# Fitting a minibinder to RecX

A phenylalanine on the regulatory protein RecX, from Archangiaceae, lay ringed by side chains from helices 1 and 4 of a 90-residue minibinder. Around it stretched a largely helical site that mixed nonpolar patches with charged residues.

Target sequence: MKTRELFWQHVIQKRHDLLMALSKDKAASFEAAEREYLGLQKDLLKRARTEWERRHIKRLISQDILNEADYRARDWAEFSRALRRMRRLGYMDADAQLHAACLTVWASLRFRDKEPLAWAMMEDAERRLRRIRRGHFRREEGLETIAHVRARASRKGLSPPPAPEPPRRRAARAPLRLVPPAE

Starting binder: MTAEEILEILREMLRMMRRGEHSDERFRELMQRLVDAASDESYSPLIRLLLRQLVDIAQEVDEGHPFYDFQFKQRIADFMFMIPMEKRDE

Backbone model:
Amino acid sequence: MKTRELFWQHVIQKRHDLLMALSKDKAASFEAAEREYLGLQKDLLKRARTEWERRHIKRLISQDILNEADYRARDWAEFSRALRRMRRLGYMDADAQLHAACLTVWASLRFRDKEPLAWAMMEDAERRLRRIRRGHFRREEGLETIAHVRARASRKGLSPPPAPEPPRRRAARAPLRLVPPAE
Amino acid sequence: MTAEEILEILREMLRMMRRGEHSDERFRELMQRLVDAASDESYSPLIRLLLRQLVDIAQEVDEGHPFYDFQFKQRIADFMFMIPMEKRDE
Repeated sequence: MKTRELFWQHVIQKRHDLLMALSKDKAASFEAAEREYLGLQKDLLKRARTEWERRHIKRLISQDILNEADYRARDWAEFSRALRRMRRLGYMDADAQLHAACLTVWASLRFRDKEPLAWAMMEDAERRLRRIRRGHFRREEGLETIAHVRARASRKGLSPPPAPEPPRRRAARAPLRLVPPAE
Repeated sequence: MTAEEILEILREMLRMMRRGEHSDERFRELMQRLVDAASDESYSPLIRLLLRQLVDIAQEVDEGHPFYDFQFKQRIADFMFMIPMEKRDE
């Protein structure tokens, strides 16, 4: 029996439906998809069988929260609430941190605010990726994503931060936070 | 095709999206390889679903939102997660 596979097919399909509704900016479609997905979120953690699945589900939910905020937030306060919701889920892998950093860069361009935070998050994501062995797909693709975002932000007029100093024996603890301090 | 070969196809497609080259013949060739893989019954239904979703996103890259390449990237991460999960059931 492939009951677990059917569970994941359902999860992946409903996430896809929501993302497509968001990207097409169809208000009626989005409201229905959002309602259905919020109901699904409540069920996802209940259906997790292992801690590995639970962490992955938290990763998916955190990214869906930020994707929605990227499409719909009207100001920094709304985007920042999404970052705080994501942090409260309590799990972030290197991919999730990079995703949050990228969307925070785009939010800072859109709202003309918090550029130092956006770049600090990007630098933290880069440090985490560089701890992965050279040649690993996740490392190399992630570093390419960072380069792409830096180039796109520069073309849109967001100045990149100065080159970082060599790391000290211990990294500053602030870069380990994904969500900015409450404002 | 192996999971590693699929991932390299996806990475090249992502690079091409980012460069605006998604109308290039090479991009269409890579897309067709994903379409063929999504119909290959040697893959599980879950893997085939993920591949179809990647194709869906790649086909809509010009639909007006600047972050479709990020959506494609995130679906790659889902694909990478699901490969180990399928093998766990062995």

All structures and binding outcomes here were computed, and none was measured. Each design was built from and compared with the parent, the best binder so far; substitutions were carried forward only where stated.

## 1. K73S/R75P/F81A/M82T

This design was expected to be a far weaker binder. All four helix 4 positions lost their contacts, including K73's salt bridge to target E141 and the packing of F81 and M82 around target W8, W52 and H56. Proline can also distort helices, so several causes were plausible.

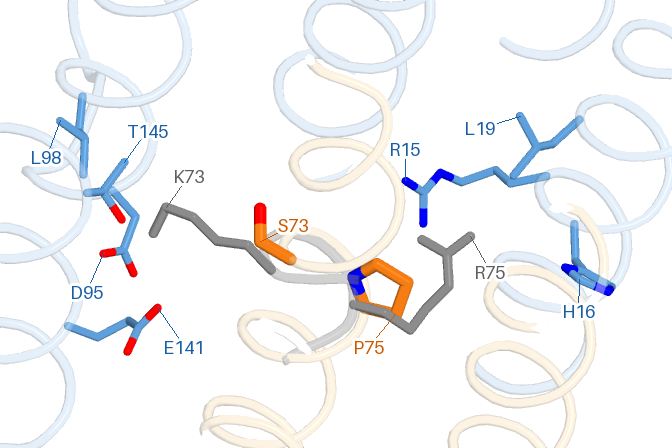
K73S/R75P near target R15, H16, E141 and T145, with old side chains gray, new ones orange and target residues blue. Dashes in these pictures mark polar contacts in a single prediction; the discussion ignores those that don't recur across predictions.

## 2. Q71H

The predicted effect was positive, and this design became the parent. In helix 4, glutamine had rested against target L19, whereas histidine met target N67. Its polar ring may have fitted this neighborhood better.

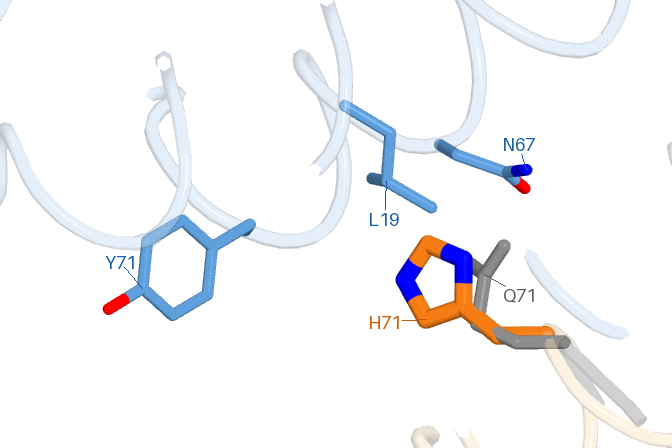
Q71H among target L19, N67 and Y71.

## 3. L7D/L49M

The pair was predicted to diminish binding sharply. Methionine in helix 3 kept leucine's partners, target Q9, I12 and Q13. In helix 1, aspartate only grazed target F137, where leucine had packed, and binder R11 lost its salt bridge to target E144. A short, charged side chain probably suited the ring poorly, although its effect was not isolated.

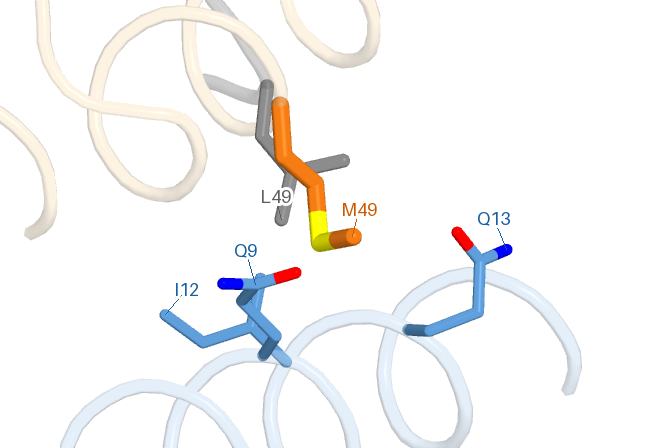
L49M beside target Q9, I12 and Q13.

## 4. L7F

A weaker binder was expected. Phenylalanine still met target F137, but binder K73 lost its salt bridge to target E141. The larger side chain may have shifted nearby contacts despite preserving leucine's nonpolar character.

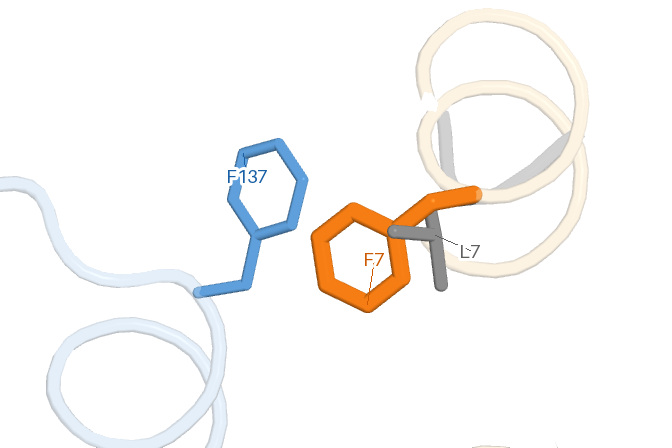
L7F beside target F137.

## 5. R11Y

This helix 1 substitution had a negative predicted effect. Tyrosine touched target F137 and E141 but gave up arginine's salt bridge to E144. Binder I76 and M80 also left target F137, suggesting that the new ring crowded them.

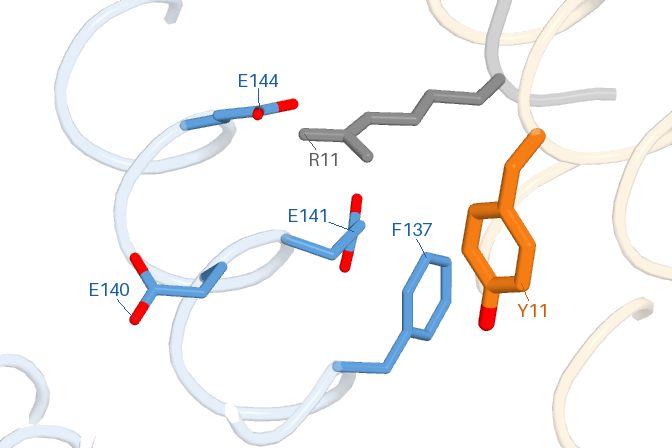
R11Y near target F137, E141 and E144.

## 6. I76E

I76E was predicted to diminish binding. Isoleucine in helix 4 had leaned on target F137; glutamate found no lasting partner, and binder L7 also lost hold of that ring. Charge appeared ill suited to this nonpolar cluster.

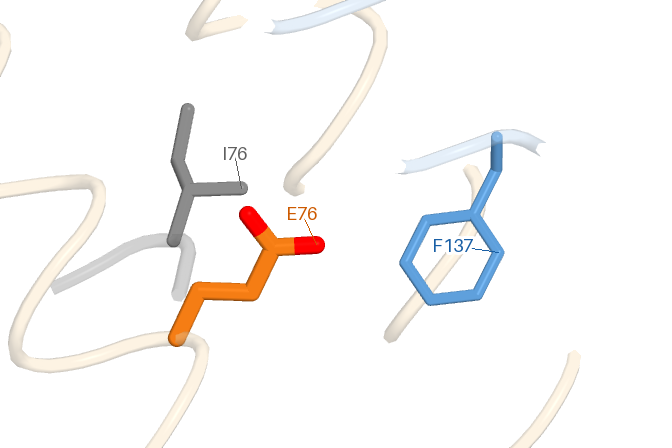
I76E near target F137.

## 7. L46S/H65S/M80Q/R88V

Together, these were expected to give a weaker binder. Position 46 in helix 3 traded packing against target E5 and Q9 for hydrogen bonds to E5. Binder positions 65 and 88 left target Y71 and W52, respectively, while Q80 stayed against target F137. The new bonds may not have repaid the lost packing.

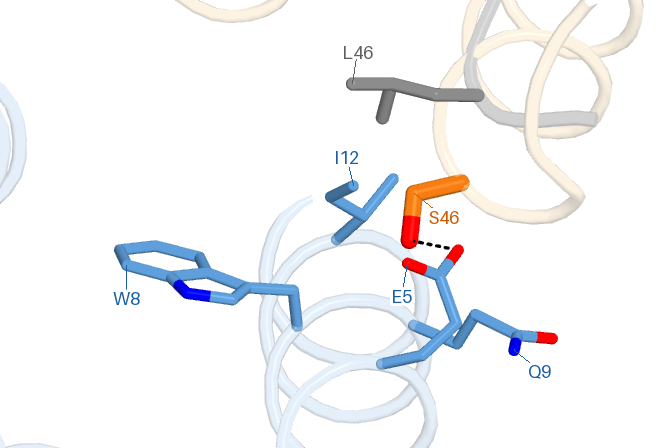
L46S among target E5, W8, Q9 and I12.

## 8. L7K/K73Y

The predicted effect was negative. Lysine at position 7 lost leucine's contact with target F137. Tyrosine hydrogen-bonded to target D95 and lay against L98, F137 and E141, but sacrificed the salt bridge to E141. Either loss could have outweighed the new contacts.

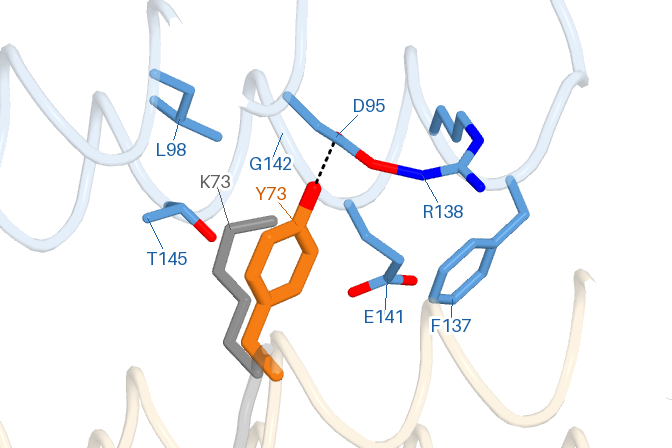
K73Y near target D95, L98, F137 and E141.

## 9. Q53F/K87M

This combination was predicted to diminish binding. Phenylalanine in helix 3 covered target I12, Q13 and H16, replacing glutamine's hydrogen bond to the I12 backbone. Binder position 87 had no stable contact before or after. The ring may have been too bulky, though the contacts did not settle this.

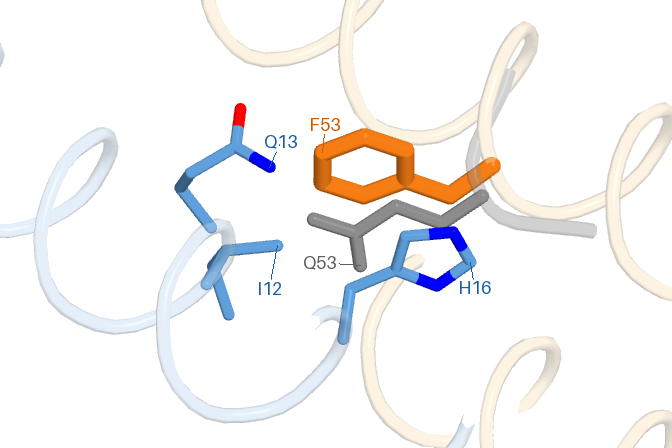
Q53F beside target I12, Q13 and H16.

## 10. F67Y/Y68F/Q74N/P84E

Expected to be a stronger binder, this design became the parent. Loop position 67 kept target W106 and exchanged D70 for L103, while binder position 68 remained peripheral. In helix 4, position 74 moved its hydrogen bond from target N67 to H99 and met Q63; binder E84 newly reached target W52. Removing proline may also have steadied the helix, but no substitution could be credited alone.

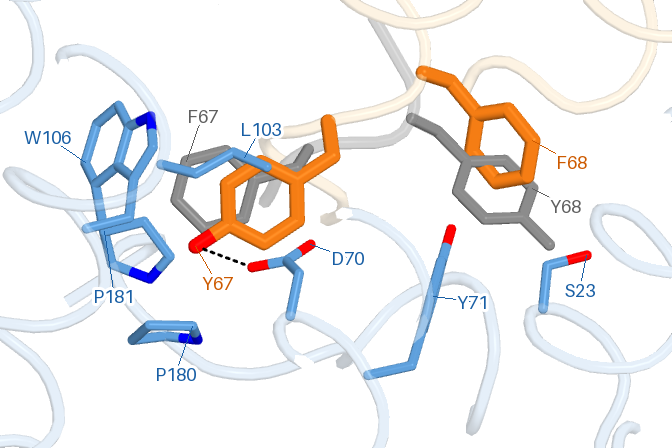
F67Y/Y68F near target S23, D70, Y71, L103 and W106.

## 11. H65M

The predicted effect was neutral, so the parent stayed. This loop residue moved from target Y71 to L19, M20 and S23, while binder P66 took over contact with target Y71. Binder L7 left target F137, and gains and losses perhaps balanced.

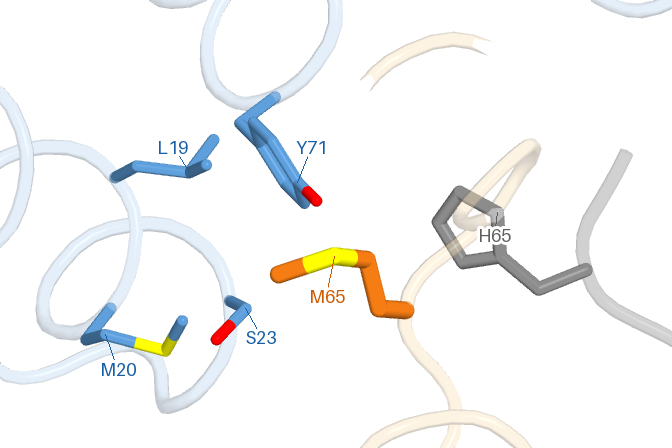
H65M near target L19, M20, S23 and Y71, with the old binder laid onto the new pose.

## 12. Q53L/E60R

These helix 3 substitutions were predicted to boost binding and were kept. Leucine nestled against target I12 and H16 without glutamine's backbone hydrogen bond, suggesting that compact nonpolar packing could replace it. Arginine stayed against target M20 but turned a salt bridge with K24 into a pairing of like charges. That apparent penalty left its contribution unclear.

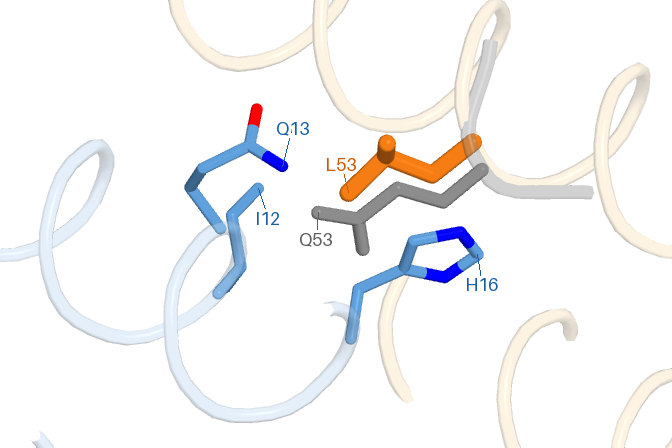
Q53L beside target I12, Q13 and H16.

## 13. R11K/L53E/D78E/D89S

The predicted effect was strongly negative. Salt bridges vanished between binder position 11 and target E141, position 78 and target R59, and position 89 and target R4 and R49. Binder E78 still paired with target R15, while binder E53 brought charge against nonpolar target I12. Any of these substitutions could have contributed, even those preserving charge.

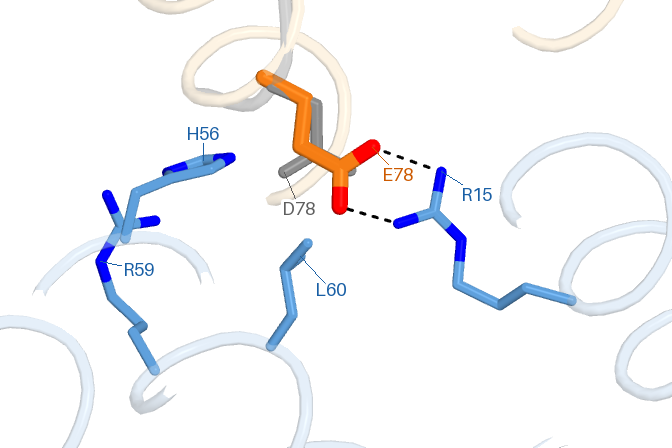
D78E among target R15, H56, R59 and L60.

## 14. R11L/P45Q

Predicted binding was essentially unchanged, and the parent stood. Leucine touched target E141 but lost arginine's salt bridge there and its contact with F137. In helix 3, Q45 replaced proline's packing against target E5 with a backbone hydrogen bond. A new salt bridge from binder R15 to target E144 may have offset the losses.

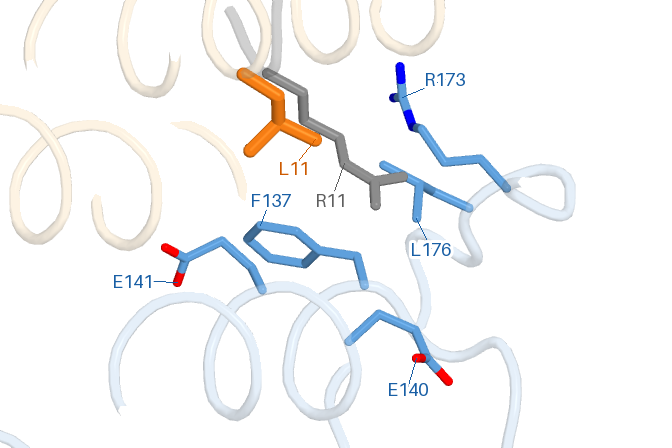
R11L near target F137, E140 and E141.

## 15. L46D/L49W

A much weaker binder was expected. Aspartate hydrogen-bonded to target Q9 but abandoned leucine's packing and put negative charge beside target E5. Tryptophan kept leucine's partners and added target Q13, yet binder L50 and L53 lost target I12. Repulsion, crowding or both may have unsettled helix 3.

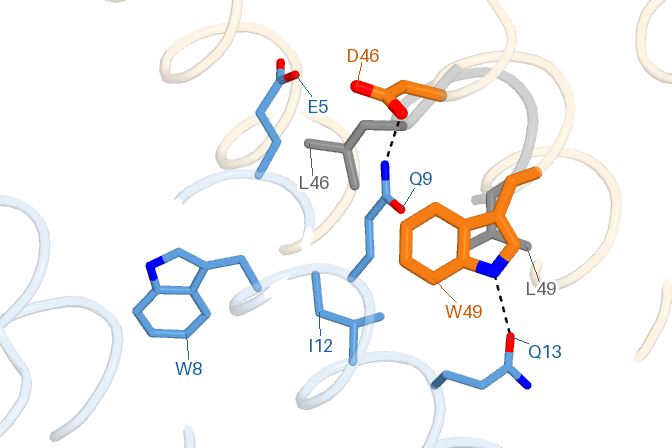
L46D/L49W among target E5, W8, Q9, I12 and Q13.

## What RecX wants from a binder

Design 12 was the best overall and was expected to be a far stronger binder than the start. It carried Q53L/E60R/F67Y/Y68F/Q71H/Q74N/P84E, and its interface was modelled with confidence.

Final binder: MTAEEILEILREMLRMMRRGEHSDERFRELMQRLVDAASDESYSPLIRLLLRLLVDIAQRVDEGHPYFDFHFKNRIADFMFMIEMEKRDE

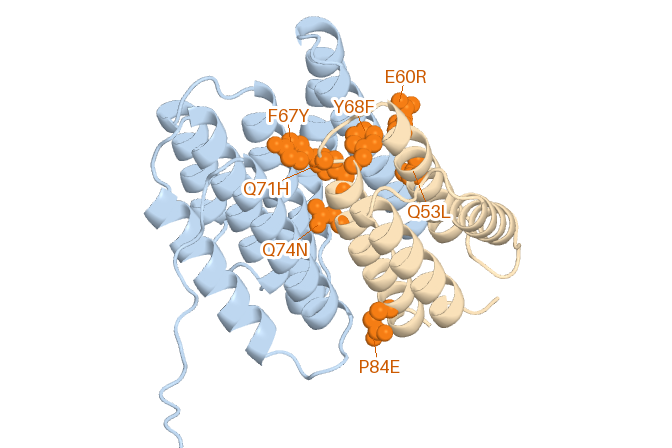
The final complex, with the target pale blue, the binder pale orange and side chains that differ from the start as orange spheres.

The predictions favored nonpolar side chains on three patches: binder L7, I76 and M80 around target F137; binder leucines 46, 49, 50 and 53 along target I12; and binder F81, M82 and M85 over the patch formed by target W8 and W52.

They also favored designs with complementary charges: helix 1 arginines facing target E141, binder D78 facing target R15 and R59, and binder D89 facing target R4 and R49. Histidine at binder position 71 was the only gain isolated by a single substitution. Binder Y67 against target W106 and binder N74 bonded to target H99 were favored as part of a group.

The predictions argued against putting charge at binder positions 7, 46, 53 or 76, enlarging positions 7, 11, 49 or 53 to aromatic rings, and stripping contacts from helix 4, although much of that evidence came from combined substitutions.